Shaping a nanobody against a Rhodobacterales flavodoxin domain protein

The starting design is a 112-residue nanobody set against helices, strands and loops of its target, a flavodoxin domain protein from Rhodobacterales.

Target sequence: MKGAIYFISKYGSTAQYANWIGNASGLPVRCVNNSNVDPMAYDFLVIASPVVFGKLLIGEWVKDNLAAIDGKPVIMVTVSGPQLDPDLDTWLGDSLPPELVSRMKHIALRGRRVFRNLTWYDRLMLRVEAMRARDQSARKEKLEDFDFVDKSCIYPVENLAREMQLSKAAHPHILS

Starting nanobody: EVQLVESGGGLVQAGGSLRLSCVASGIIFSLFHMAWYRQPPGNERDWVATIYAGIKKYADSVKGRFTVSRDNAKNTLYLQMNSLEPEDTATYYCWDKTFDIWGQGTLVTVSS

Modelled complex:
Amino acid sequence: MKGAIYFISKYGSTAQYANWIGNASGLPVRCVNNSNVDPMAYDFLVIASPVVFGKLLIGEWVKDNLAAIDGKPVIMVTVSGPQLDPDLDTWLGDSLPPELVSRMKHIALRGRRVFRNLTWYDRLMLRVEAMRARDQSARKEKLEDFDFVDKSCIYPVENLAREMQLSKAAHPHILS
Amino acid sequence: EVQLVESGGGLVQAGGSLRLSCVASGIIFSLFHMAWYRQPPGNERDWVATIYAGIKKYADSVKGRFTVSRDNAKNTLYLQMNSLEPEDTATYYCWDKTFDIWGQGTLVTVSS
């Protein structure tokens, strides 16, 4: 099957992962903010987005392009903090159409934060969330810089994409 | 590379309770779509429960007695089994839809 990577990136980690996956898989890499190539042109999609304050940033683009995405295999790649948030599943369900959520494959990757590079609003929101922390150690962790961006972590996405590339485009109809 | 390991099986009397765990290891950052299956002795593998995006679905035979849950921080899927019946005797498997991977299974025996 013929596929592509569509991504949105706020601070660079998601773009870095998208480019690594594209180089490894041979898939074209398209930023949703500056690409006009309709996803309809592809048989399967890799969709990559950061999770920012419980929201998947690519969610609106997915809703706006649902007709082109509908019925296609999707590998959803999320980029977030150093640990899997216990609410990540709920955030995916809240950010994305239910039909896509029920059929997509999901890989969560860890990103990078350089606090001084954040917008003033994102710094403020992190400070607000830090005030909810139970103790001083947890508060420090919420404001701490981290870099867990790791090229080796793309391997599961590469494997899924390769399986889809080798699959025949025999899904023009869905019989159950 | 990616492995699922079930635990928590054993022998329990009818009416008892048991909690199964399924721990994911390897390079897995989310187990988004997961399910429990069971294989009674000498029978086919039957679907028990599914969890995805906070949605939980159950086979009619276990509805109201079994509860599936997940702890993403621990990469662990759970099956809480209450009001166990001898017909629940089976090897229980966890399954990950993303990689189409099965665990080795954990045996649950319910005595009358």
């Amino acid at each position: 099957m013929k596929g592509a990577i569509y991504f949105i990136s706020k601070y660079g980690s998601t773009a870095q992962y998208a480019n690594w996956i594209g180089n490894a898989s041979g898939l074209p890499v398209r930023c949703v903010n500056n690409s006009n190539v309709d996803p309809m042109a592809y048989d399967f999609l890799v969709i990559a987005s950061p999770v920012v304050f419980g929201k998947l940033l690519i969610g609106e683009w997915v809703k706006d392009n649902l007709a082109a995405i509908d019925g296609k295999p999707v590998i959803m790649v999320t980029v977030s903090g150093p640990q899997l948030d216990p609410d990540l599943d709920t955030w995916l369900g809240d950010s994305l159409p239910p039909e896509l959520v029920s059929r997509m494959k999901h890989i969560a990757l860890r990103g990078r934060r350089v606090f001084r590079n954040l917008t003033w609003y994102d710094r403020l929101m992190l400070r607000v969330e830090a005030m909810r922390a139970r103790d001083q150690s947890a508060r420090k962790e919420k404001l701490e810089d981290f870099d867990f961006v790791d090229k080796s972590c793309i391997y599961p996405v590469e494997n899924l994409a390769r399986e889809m590339q080798l699959s025949k485009a025999a899904h023009p109809h869905i019989l159950s | 590379e990616v492995q699922l390991v079930e635990s928590g099986g054993g022998l329990v009397q009818a009416g008892g309770s048991l909690r199964l765990s399924c721990v994911a290891s390897g390079i897995i950052f989310s187990l988004f779509h997961m399910a429990w299956y069971r294989q009674p002795p000498g029978n086919e593998r039957d679907w028990v429960a599914t969890i995805y995006a906070g949605i939980k679905k159950y086979a009619d035979s276990v509805k109201g007695r079994f509860t599936v849950s997940r702890d993403n921080a621990k990469n662990t899927l759970y099956l809480q089994m209450n009001s166990l019946e001898p017909e629940d005797t089976a090897t229980y498997y966890c399954w990950d839809k993303t990689f189409d991977i099965w665990g080795q299974g954990t045996l649950v025996t319910v005595s009358s």

Numbering runs sequentially along each chain, with no antibody scheme. The nanobody's CDR1 loop rests on the target strand around His106 and Ala108, CDR2 meets the helix bearing Val101 and Ser102, and CDR3 lies along Lys105 and Ile107. From the framework, Arg70 forms a salt bridge with target Asp89.

All structures and binding effects here are a model's predictions, untested at the bench. Each mutant is built on and compared with the reference, the best design up to that point. Swaps always refer to the nanobody.

1. Tyr52 in CDR2 lies against target Val101 and Ser102. What does p.Tyr52Thr do? The mutant is a poorer predicted binder, with no reliable placement on the target. Threonine is probably too short to cover the helix surface as the ring does.

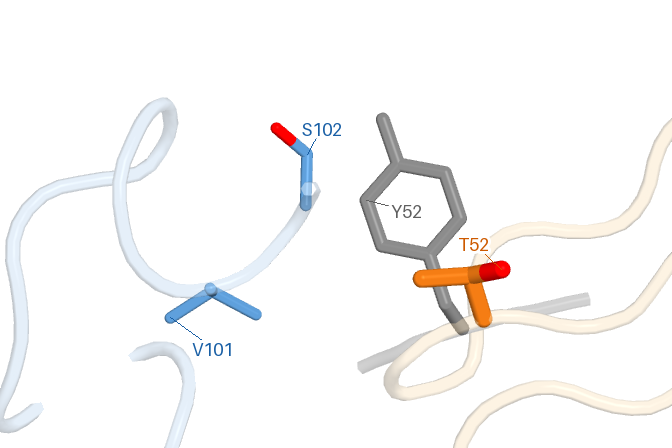
The p.Tyr52Thr swap beside target Val101 and Ser102, with the old side chain gray, the new one orange and target residues blue. The close-ups each come from a single predicted structure, whose polar contacts are dashed; the discussion ignores those that don't recur across predictions.

2. In CDR3, Thr98 makes a backbone hydrogen bond to target Lys105, while Phe99 touches target Ile107, Pro156 and Leu160. How do p.Thr98Lys and p.Phe99Tyr fare together with p.Tyr52Glu? Computed binding goes down sharply, and the pose becomes uncertain. Losing the ring at 52 and putting a positive charge beside target Lys105 could both contribute.

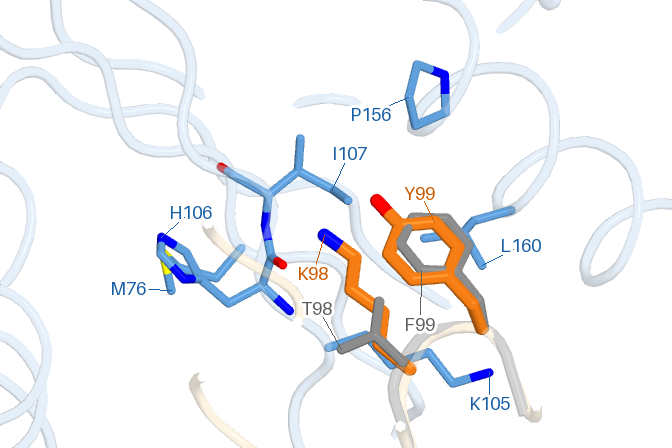
The p.Thr98Lys and p.Phe99Tyr swaps, overlaid on the earlier pose, near target Lys105, Ile107, Pro156 and Leu160.

3. In CDR1, Phe29 covers target Ala108, Leu109, Arg110 and Cys153, and Phe32 sits among target Asp89, Leu92, Val101, Met104 and His106. CDR2's Ala53 grazes target Asp89, Gly93 and Val101. What follows from p.Phe29Trp, p.Phe32Gln and p.Ala53His? The calculation disfavors the trio and settles on no clear pose. Added bulk or lost hydrophobic contact might be responsible.

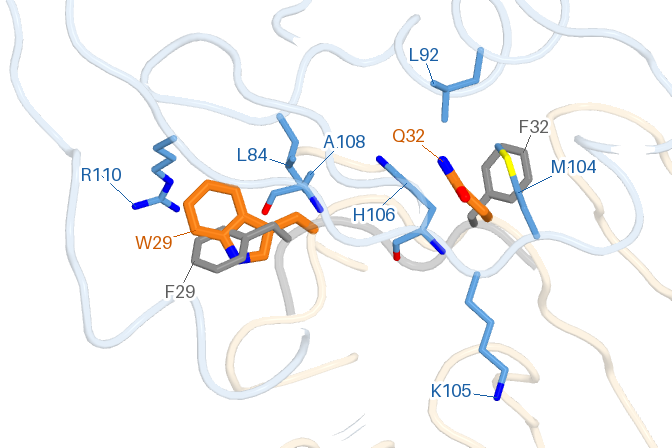
The p.Phe29Trp and p.Phe32Gln swaps, overlaid on the earlier pose, near target Leu92, Met104, His106, Ala108 and Arg110.

4. What about p.Phe29Ser alone, which removes the ring over target Ala108 and its neighbors? It is predicted to be essentially harmless, and the reference stays. Serine only brushes target Leu84, so the ring's contacts apparently add little overall.

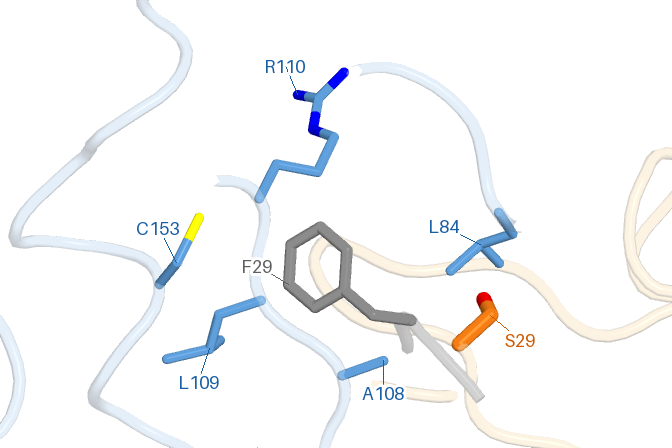
The p.Phe29Ser swap with target Leu84, Ala108, Leu109, Arg110 and Cys153.

5. Where do p.Phe32Glu, p.Thr98Val and p.Phe99Gln lead, changing the residues that meet target Leu92, Lys105 and Ile107, respectively? The mutant ranks far lower and has no dependable pose. Two hydrophobic rings become polar at once, and Glu32 would lie near the like-charged target Asp89, though no swap can be singled out.

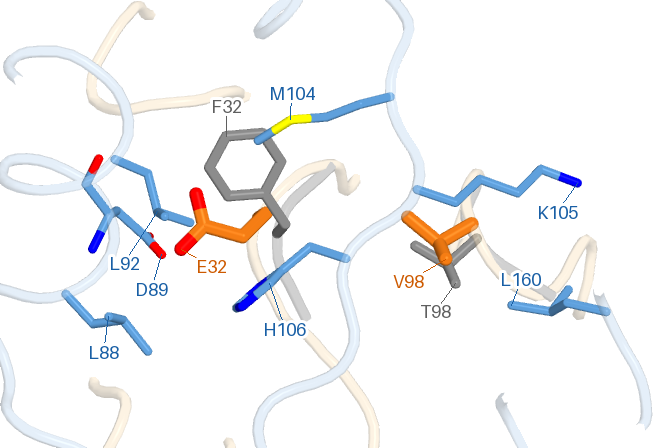
The p.Phe32Glu and p.Thr98Val swaps, overlaid on the earlier pose, near target Asp89, Leu92, Lys105 and His106.

6. Ile27 in CDR1 leans on target Pro156. What is the effect of p.Ile27Ala? Computed binding hardly moves, and the swap is not kept. Alanine makes no lasting contact, and the nanobody's Phe32 stops touching target Asp89. Both losses seem affordable.

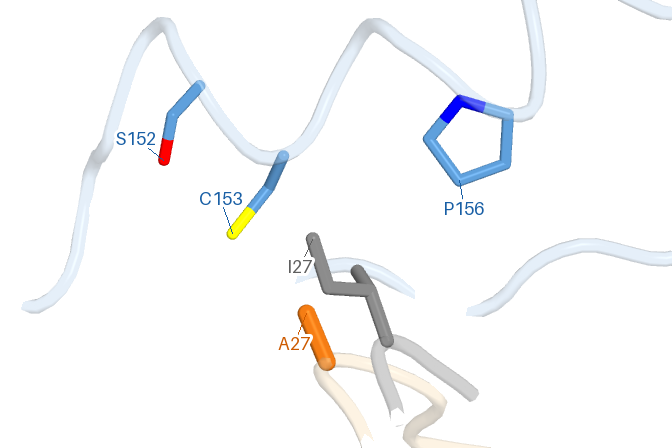
The p.Ile27Ala swap near target Ser152, Cys153 and Pro156.

7. How does p.Phe32Gln behave by itself, at the site lined by target Leu92, Val101 and Met104? It is predicted to be harmful, leaving the pose in doubt. A polar amide is presumably a poor substitute for a ring on this largely hydrophobic patch. This swap alone could account for mutant 3's decline.

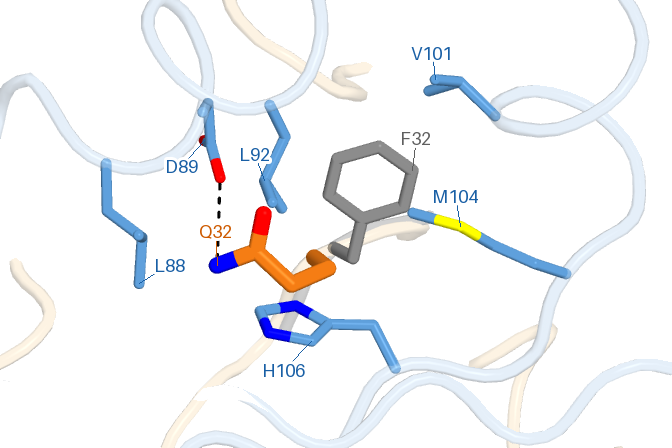
The p.Phe32Gln swap among target Asp89, Leu92, Val101, Met104 and His106.

8. And p.Phe32Trp at that same site, paired with p.Ile27Val next to target Pro156? The pair ranks lower, without a trustworthy pose. Since position 27 tolerates alanine, tryptophan is the likelier cause, perhaps because it is too large for the space.

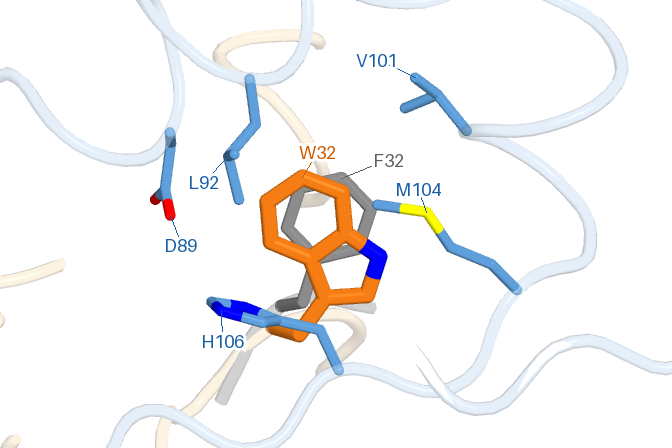
The p.Phe32Trp swap among target Asp89, Leu92, Val101, Met104 and His106.

9. Ser30 in CDR1 hydrogen-bonds to target His106. What comes of p.Ser30Pro? The calculation favors it, and it becomes the reference. Proline rests against target Leu84, while the nanobody loses Thr98's backbone bond to target Lys105 and Phe99's contact with target Leu160. Nonpolar contact or a stiffer loop may outweigh the lost bonds.

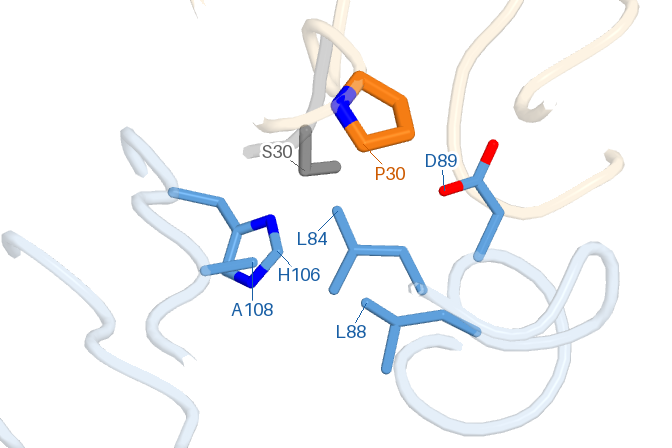
The p.Ser30Pro swap near target Leu84, Leu88, Asp89 and His106.

10. In this reference, Ile28 skims target Leu84, Arg110 and Cys153, and Phe29 meets target Leu84, Ala108 and Leu109. CDR3's Lys97 touches target Arg103 and bonds to the backbone of target Ser102. What happens with p.Ile28Thr, p.Phe29Thr and p.Lys97Leu? Computed binding goes up markedly, and all three carry forward. Thr29 sits against target Ala108, which Thr28 just reaches. Leu97 lies along target Arg103 and Lys105, making a backbone hydrogen bond to the latter. The nanobody's Thr98 regains its own bond there, and its His33 now meets target Ser102. Removing a positive charge between two basic target residues plausibly helps, but the three swaps share the credit.

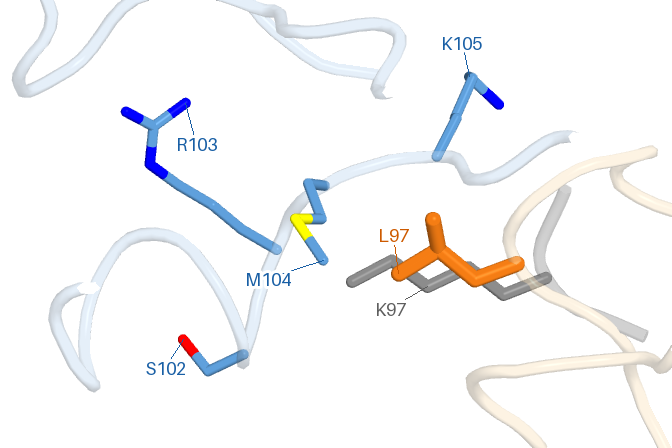
The p.Lys97Leu swap beside target Ser102, Arg103, Met104 and Lys105.

11. Phe32 still sits by target Leu92 and Met104, and Leu97 by target Arg103 and Lys105. How do p.Phe32Arg and p.Leu97Ile compare? They give a much poorer predicted binder whose placement is uncertain. Burying a charge at 32 is probably costly, and isoleucine's own effect cannot be separated from it.

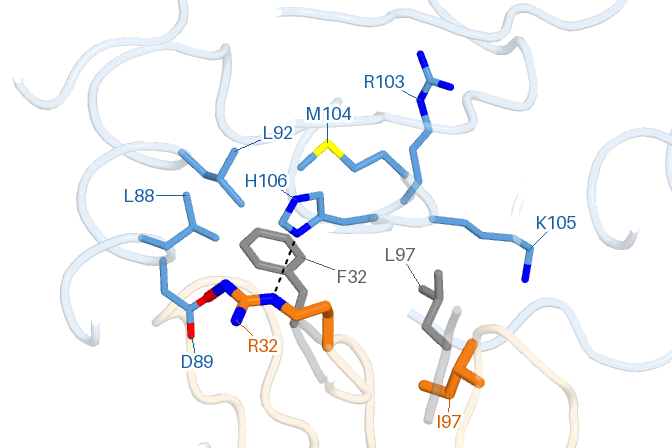
The p.Phe32Arg and p.Leu97Ile swaps near target Leu92, Arg103, Met104 and Lys105.

12. Thr29 contacts target Ala108, Leu97 contacts target Arg103 and Lys105, and CDR2's Ile55 has no consistent partner. What do p.Thr29Phe, p.Ile55Arg and p.Leu97Lys bring? The calculation strongly disfavors them. Phe29 reaches target Ile107, Ala108 and Pro156, and Arg55 grazes target Gly93 and Pro98. Lys97 bonds to target Ser102 again but loses target Lys105. Undoing two of mutant 10's swaps suggests that at least one matters, although Arg55 clouds the comparison.

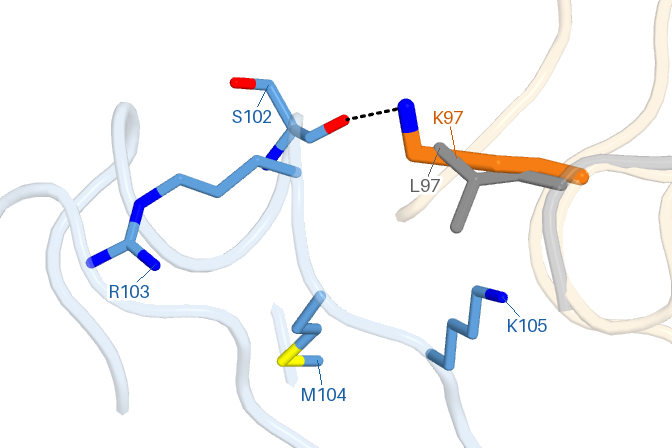
The p.Leu97Lys swap beside target Ser102, Arg103, Met104 and Lys105.

13. Pro30 touches target Leu84, and CDR2's Gly54 lies at the edge of target Asp89. What results from p.Pro30Leu with p.Gly54Arg? This mutant ranks higher and takes over as the reference. Leu30 fits against target Leu88, Asp89 and His106, while Arg54 meets target Thr90 and forms a salt bridge with target Asp94. Framework Arg70 and Asn72 gain contacts with target Asp89, though Leu97 loses its contact with target Arg103 and its backbone bond to target Lys105. Fuller packing and charge pairing with this acidic helix may both help.

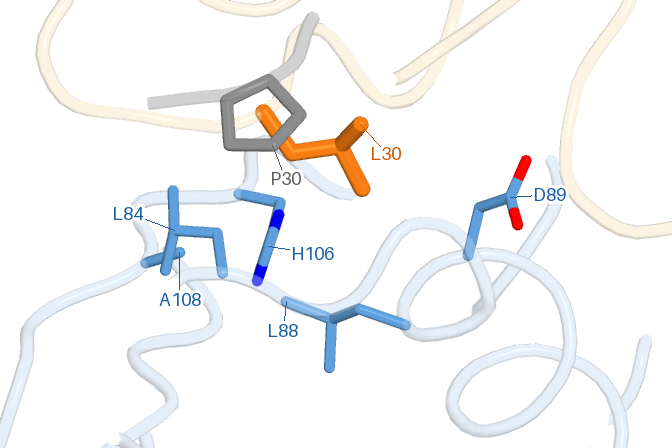
The p.Pro30Leu swap near target Leu84, Leu88, Asp89 and His106.

14. With Tyr52 on target Val101 and Ser102, and Arg54 paired with target Asp94, what do p.Tyr52Phe and p.Arg54Gly do? Together they are predicted to be harmful. Phe52 keeps tyrosine's contacts, but Gly54 only skims target Asp89, and framework Arg70 no longer packs against that aspartate. The missing salt bridge is the likelier cause, though the lost hydroxyl could also count.

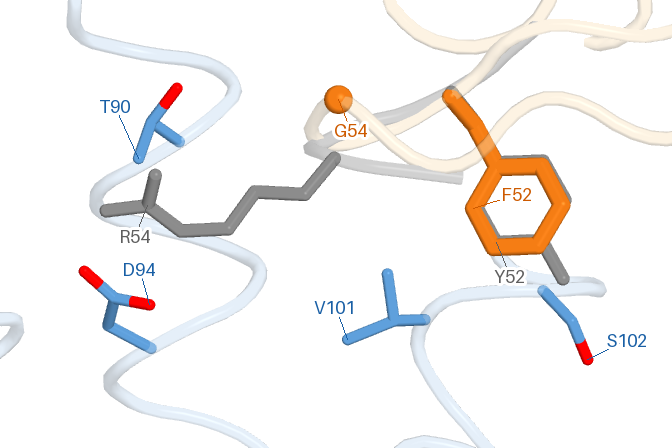
The p.Tyr52Phe and p.Arg54Gly swaps with target Thr90, Asp94, Val101 and Ser102.

15. Thr28 lightly touches target Leu84 and Ala108, and Phe99 rests on target Ile107. How does the design respond to p.Thr28Ala and p.Phe99Arg? Computed binding drops steeply. Ala28 still brushes target Leu84, while Arg99 makes only slight contact with Ile107. The nanobody's His33 gains hydrogen bonds and its Trp47 gains a contact, but its Thr29 loses a bond to the backbone of target Ala108, and its Leu30 and Arg70 lose packing. A charge probably suits this hydrophobic spot poorly, though neither swap is tested alone.

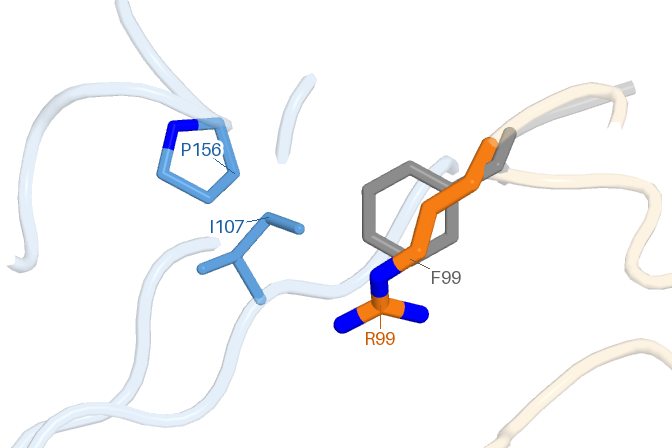
The p.Phe99Arg swap near target Ile107 and Pro156.

Mutant 13 is the best overall, a far better predicted binder than the start, with a confidently modelled interface. It carries p.Ile28Thr, p.Phe29Thr, p.Ser30Leu, p.Gly54Arg and p.Lys97Leu.

Final nanobody: EVQLVESGGGLVQAGGSLRLSCVASGITTLLFHMAWYRQPPGNERDWVATIYARIKKYADSVKGRFTVSRDNAKNTLYLQMNSLEPEDTATYYCWDLTFDIWGQGTLVTVSS

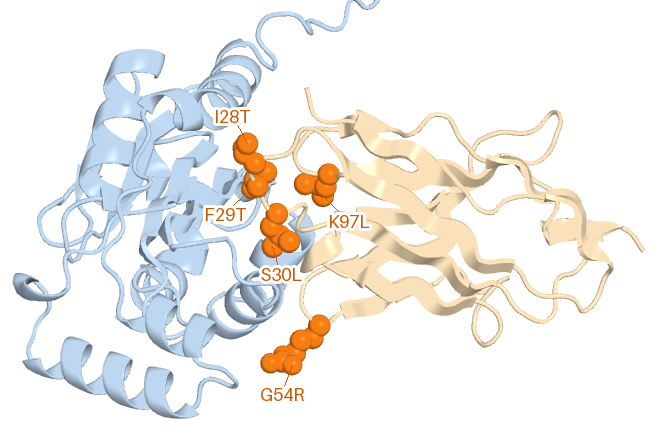
The whole final complex, with the target pale blue, the nanobody pale orange and side chains that differ from the start as orange spheres.

What does this target want from a binder? The predictions favor phenylalanine at nanobody position 32, against target Leu92, Val101 and Met104, and an aromatic ring at 52, over target Val101 and Ser102. With less certainty, since these positions change only in combination, they favor Phe99 on target Ile107 and uncharged Leu97 and Thr98 along target Lys105. On the acidic helix they favor a nonpolar residue at 30 and Arg54 facing target Asp94, while Arg70 and Asn72 hold target Asp89 in the final model. Large side chains appear unnecessary at 27 and 29, and threonine at 29 bonds to the target's backbone. The changes to avoid, by these calculations, are polar, charged or bulkier residues at 32, loss of the ring at 52, and probably positive charge at 97 to 99.